# Side-chain replacements in a minibinder against a Bacteroidales acylphosphatase

The target was an acylphosphatase from unclassified Bacteroidales.

Target sequence: MKENLEIIVSGRVQGVGYRYFAQLKASDHQISGFVRNLPSGEVMVVAEGEQPDLETFLDHLKNGPTRAVVSKVTVSRSPFTGNWTGFSVKY

Starting minibinder sequence: SEELRKEFLAILIAILLASGEVDKEKAKEILELIENGEIDKAILKIARVAEEKKYDEAWEMVDFIMDTDDPEEIKKKIEEAKEELKKRQ

All structures and binding outcomes described here were computed, and none was measured experimentally.

## 1. Variant W59Q

The replacement W59Q, in the binder's fourth helix, scored far below the parent sequence. Trp59 had packed against Gly17, Tyr20, Phe21 and Pro65 of the target, whereas glutamine only grazed the first three and lost Pro65. Elsewhere, binder Leu44 and Ala47 gained contacts with target Gln23 and Tyr20, respectively, and binder Asp56 lost its salt bridge to target Arg67. A smaller, polar amide probably could not cover the largely nonpolar surface that the indole ring had occupied.

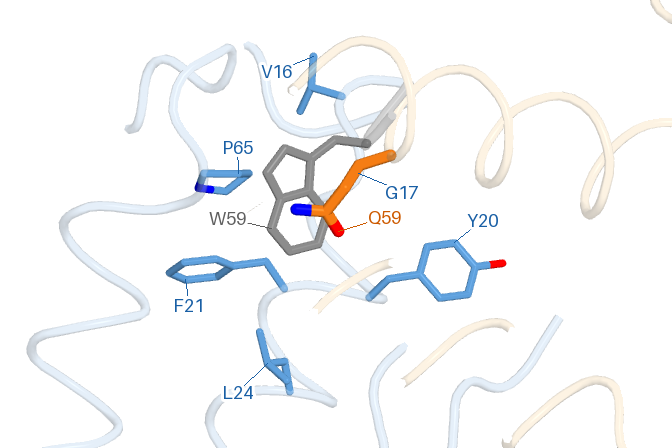
Close-up of W59Q, with the old side chain in gray, the new one in orange and target residues, including Gly17, Tyr20, Phe21 and Pro65, in blue. These views use one predicted model apiece and draw its polar contacts as dashes; the text counts only contacts that most of the models share.

## 2. Variant V62L

With V62L, computed binding was essentially unchanged. Valine and leucine both packed against the target's Tyr20 from the fourth helix. The additional carbon brought no new partner, and tryptophan's neighbor on this helix face remained Val62 in the parent sequence.

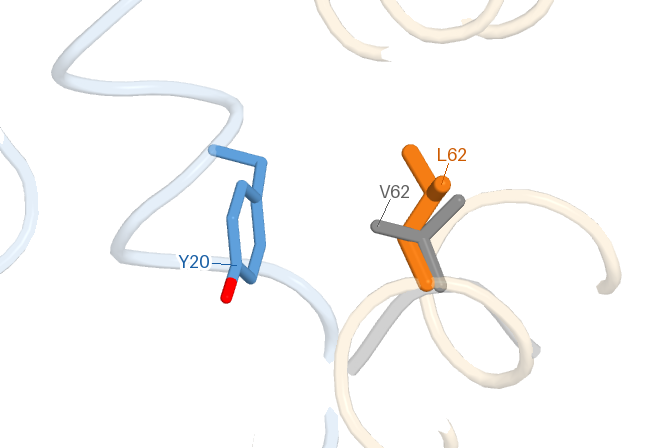
Close-up of V62L with target Tyr20.

## 3. Variant D63A

D63A was expected to reduce affinity greatly. Asp63, also in the fourth helix, had rested against the target's Gly15 and Gly17, hydrogen-bonded to the Gly17 backbone and formed a salt bridge with Arg19. No reliable bound arrangement was predicted for the variant, so its contacts could not be assessed. A methyl group offers neither charge nor hydrogen bonding, which suggested that the aspartate's polar interactions helped to anchor the binder.

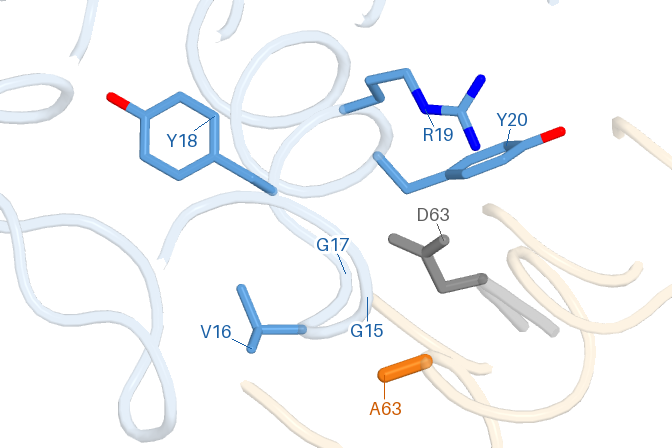
Close-up of D63A with the target segment from Gly15 to Tyr20.

## 4. Variant E51D

Computed binding went up with E51D, in the binder's third helix. Like the glutamate, Asp51 packed against Leu24 and formed a salt bridge with Lys25, both on a target helix, so the contacts alone did not explain the gain. One possibility was that the shorter side chain held the same ion pair at a smaller cost in flexibility. This variant became the parent sequence.

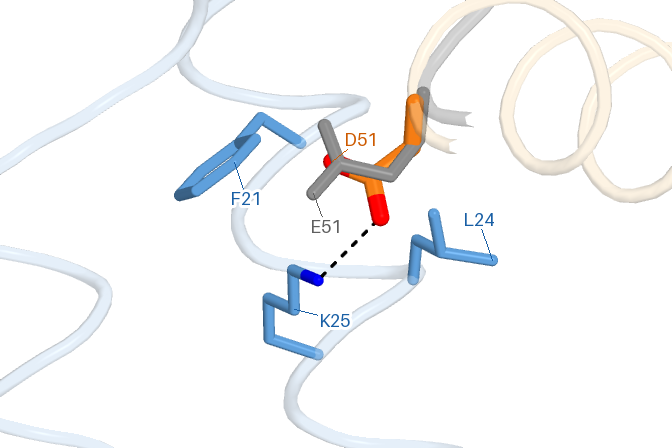
Close-up of E51D with target Phe21, Leu24 and Lys25.

## 5. Variant W59Q with Asp51 present

Introduced into the new parent sequence, W59Q again scored far below it. The tryptophan's packing on target Gly17, Tyr20, Phe21 and Pro65 gave way to glancing contacts with Val16, Gly17, Tyr20 and Phe21. Binder Ala47 exchanged target Leu24 for Tyr20, while binder Glu60 and Asp63 picked up target Val16 and Tyr20, respectively. The surrounding adjustments differed between the two backgrounds, leaving the loss of the large aromatic ring as the likeliest common cause.

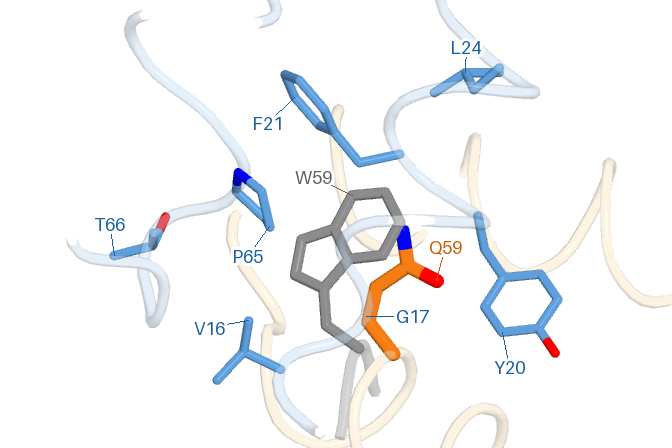
Close-up of W59Q with target Val16, Gly17, Tyr20, Phe21 and Pro65.

## 6. Variant V62A

V62A sent computed binding sharply down. Alanine still contacted target Tyr20, but binder Ala47 lost its packing on target Leu24, and binder Asp63 gained a contact with Tyr20 and a hydrogen bond to the target's Val16 backbone. Removing two methyl groups may have left the tyrosine ring poorly supported and allowed the interface to shift.

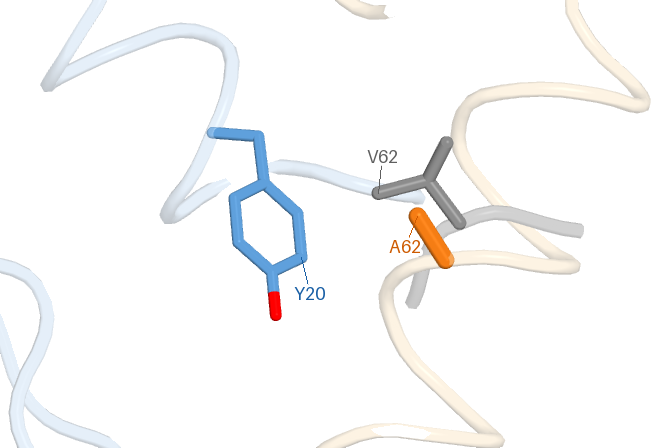
Close-up of V62A with target Tyr20.

## 7. Variant D56R

The D56R variant scored below the parent sequence. From the fourth helix, Asp56 had packed against the target loop residues Thr66 and Arg67, with a hydrogen bond to the former and a salt bridge to the latter. Arginine retained only the packing on Thr66. The decline need not have come from the lost bonds, because the replacement also placed a bulky, positive side chain near Arg67, where repulsion was plausible.

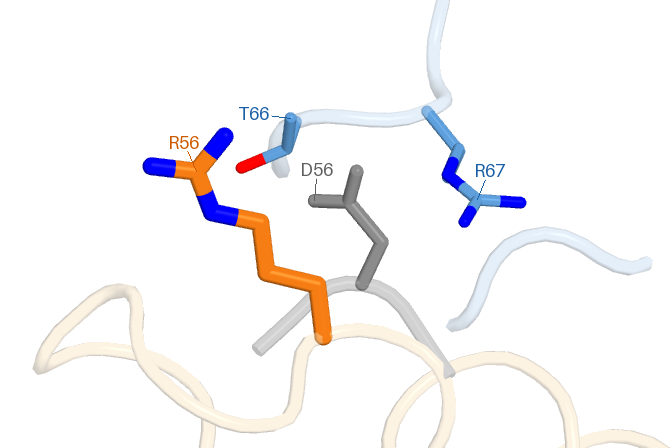
Close-up of D56R with target Thr66 and Arg67.

## 8. Variant D63T

A large reduction in affinity was predicted for D63T. Threonine preserved the packing on target Gly15 and Gly17 and even the hydrogen bond to the Gly17 backbone, but the salt bridge to Arg19 disappeared. This pointed to the negative charge as an important part of Asp63's contribution, although threonine's poorer suitability for helices may also have mattered.

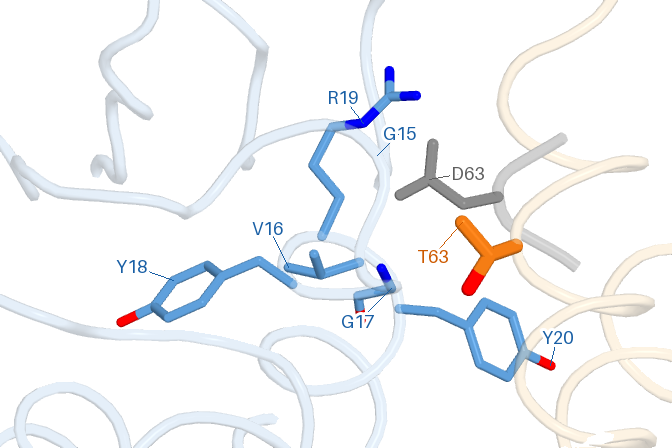
Close-up of D63T with target Gly15, Gly17 and Arg19.

## 9. Variant E60P

Computed binding went down with E60P. Glu60 had packed against target Arg67 and formed a salt bridge with it, whereas proline merely brushed Gly15, Val16 and Arg67. Proline also lacks the backbone amide hydrogen needed for regular helical bonding. Either the missing ion pair or strain in the fourth helix could have been responsible, and this variant did not separate them.

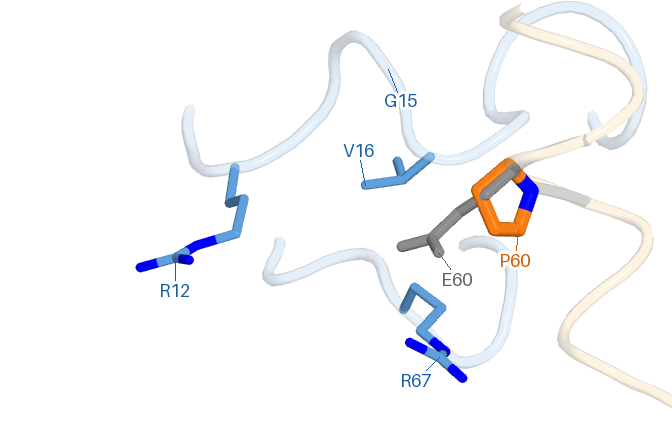
Close-up of E60P with target Gly15, Val16 and Arg67.

## 10. Variant M66L

M66L scored well below the parent sequence, a large loss for a conservative replacement. Both side chains packed against target Tyr20 and Tyr91 from the fourth helix. However, binder Leu44 lost contact with target Leu24, and binder Asp63 gained a hydrogen bond to the target's Val16 backbone. Branched leucine may have fitted the tyrosines less well than flexible methionine and displaced the binder, though the local contacts did not establish this.

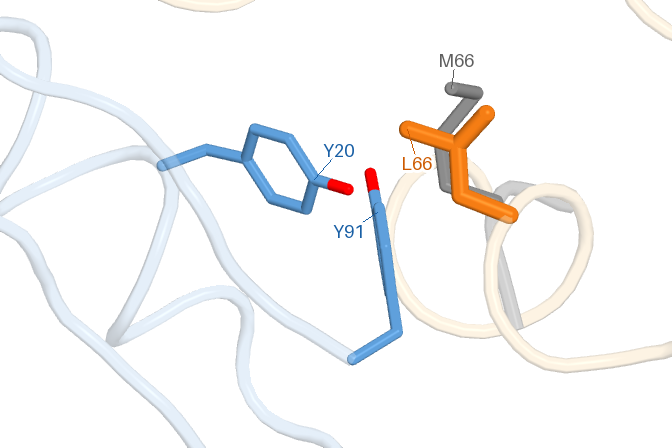
Close-up of M66L with target Tyr20 and Tyr91.

## 11. Variant D67Y

The replacement D67Y was expected to reduce affinity severely. Asp67, one helical turn beyond Asp63, had shared target Arg19 with it as a salt-bridge partner. The placement of the variant on the target was too uncertain for new contacts to be assigned. Tyrosine removed a negative charge and added a bulky ring, either of which could have disturbed the arrangement around the arginine.

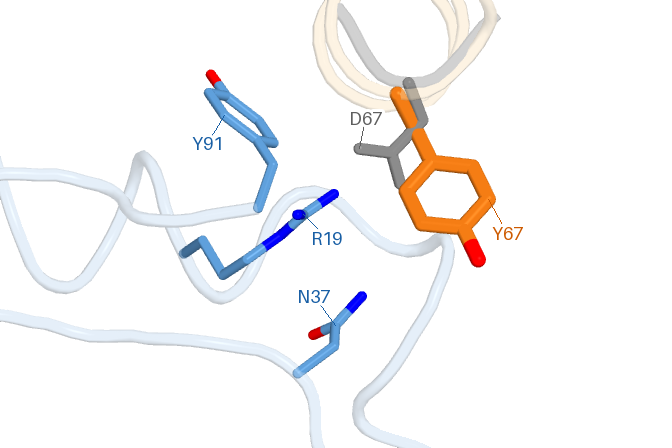
Close-up of D67Y with target Arg19, Asn37 and Tyr91.

## 12. Variant V62L with Asp51 present

In the parent sequence carrying Asp51, V62L lowered computed binding. Leucine again packed against target Tyr20, as valine did, and the contacts gave no reason for the decline. Having been neutral alongside Glu51, leucine appeared at best tolerated, with an effect that may have depended on the background.

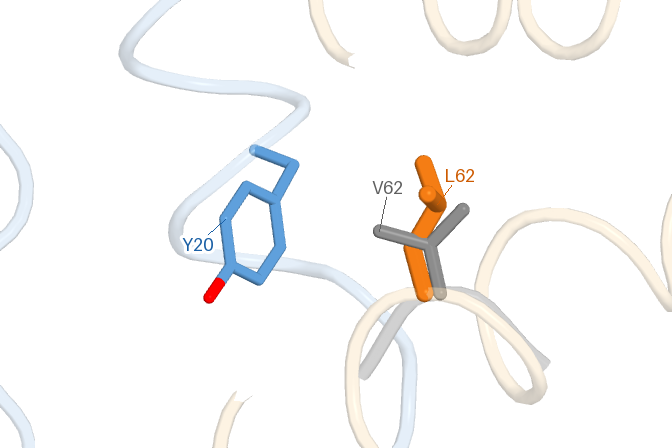
Close-up of V62L with target Tyr20.

## 13. Variant D63Y

For D63Y, computed binding fell steeply. No dependable complex was predicted in place of the one in which aspartate engaged target Gly15, Gly17 and Arg19. A tyrosine ring was probably difficult to accommodate so close to the target backbone. Since small, polar and aromatic substitutes had all fared poorly, their shared lack of a carboxylate was the simplest explanation.

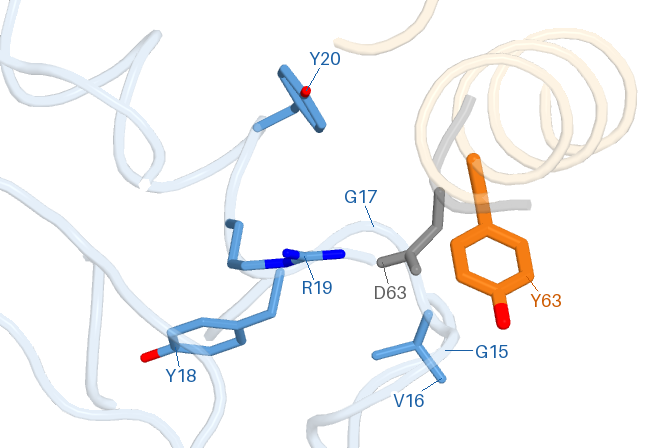
Close-up of D63Y with the target segment from Gly15 to Tyr20.

## 14. Variant V62I

V62I scored about level with the parent sequence, which was retained. Isoleucine maintained the packing on target Tyr20 and, like valine, branches at its β-carbon, so it may have presented a similar surface to the ring. Binder Asp56 lost its salt bridge to target Arg67 without an evident overall penalty.

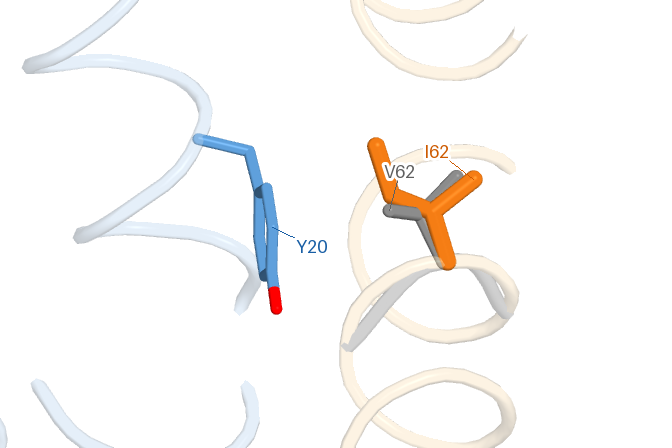
Close-up of V62I with target Tyr20.

## 15. Variant D51F

D51F was expected to reduce affinity substantially. Phenylalanine kept the contact with target Leu24 and added Phe21, but gave up the salt bridge to Lys25. Binder Ala47 and Trp59 also lost their packing on target Leu24 and Pro65, respectively, while binder Asp63 gained a hydrogen bond to the target's Val16 backbone. The new aromatic contact apparently could not offset the missing ion pair and the disturbed packing.

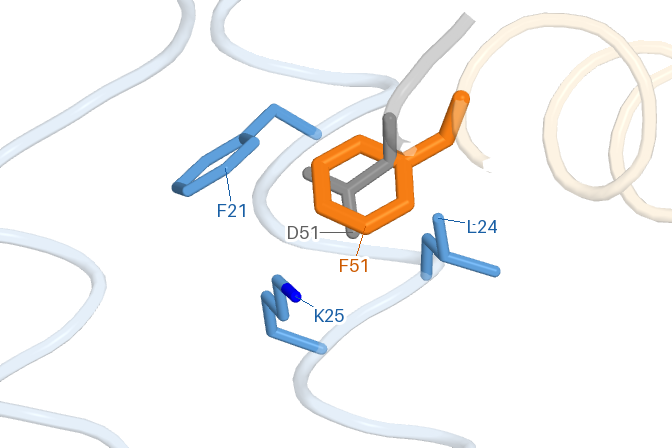
Close-up of D51F with target Phe21, Leu24 and Lys25.

## 16. Variant D56G

The D56G variant scored above the parent sequence and was carried forward. Glycine made only marginal contact with target Thr66 and Arg67, giving up the aspartate's hydrogen bond and salt bridge, so the contacts did not account for the gain. Those bonds may not have repaid the cost of stripping water from the carboxylate, or glycine may have eased crowding against the loop. The result also suggested that D56R had suffered from the arginine's bulk or charge.

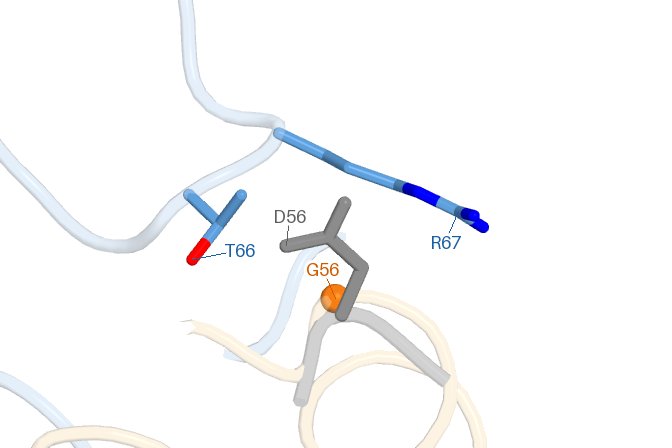
Close-up of D56G with target Thr66 and Arg67.

## Final design and requirements of the target

The best design overall was E51D+D56G, which scored above the starting sequence and had a confidently predicted interface.

Final minibinder sequence: SEELRKEFLAILIAILLASGEVDKEKAKEILELIENGEIDKAILKIARVADEKKYGEAWEMVDFIMDTDDPEEIKKKIEEAKEELKKRQ

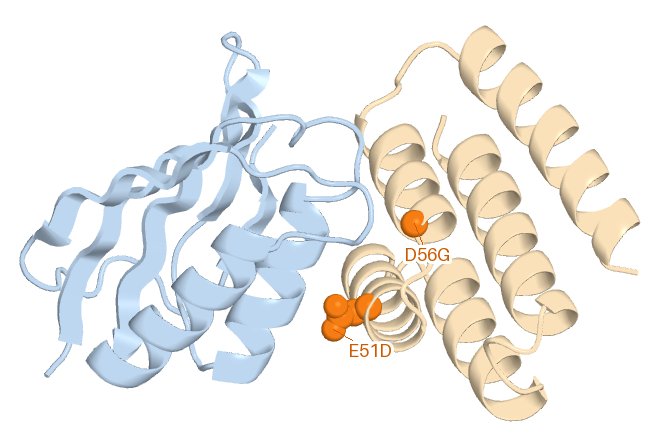
The final complex, with the target in pale blue, the binder in pale orange and the side chains that differ from the start as orange spheres.

The predictions favored a nonpolar core around the target's Tyr20, Phe21 and Leu24. On the binder, this called for a large aromatic ring at Trp59, a compact branched side chain at position 62 (valine or isoleucine) and flexible methionine at position 66, which in the final model contacted Tyr20 but no longer Tyr91. Binder Ile43 on target Tyr20, and Leu44, Ala47 and Arg48 on target Leu24, completed the packing, with Arg48 also pairing with target Asp28; these positions were not varied.

Around this core, the predictions favored acidic binder residues facing the target's basic ones: Asp63 and Asp67 at Arg19, Glu60 at Arg67, and the shorter Asp51 at Lys25. Asp63, which also bonded to the target's Gly17 backbone, tolerated none of the replacements tried. Binder position 56 was the exception, where glycine was preferred to an aspartate that made more contacts.

The predictions argued against reducing the nonpolar surface at binder positions 59 and 62, using leucine at 66 or, less consistently, at 62, and exchanging the acids at 51, 63 and 67 for aromatic rings. They also disfavored proline at position 60 within the helix and an arginine at position 56 beside the target's Arg67.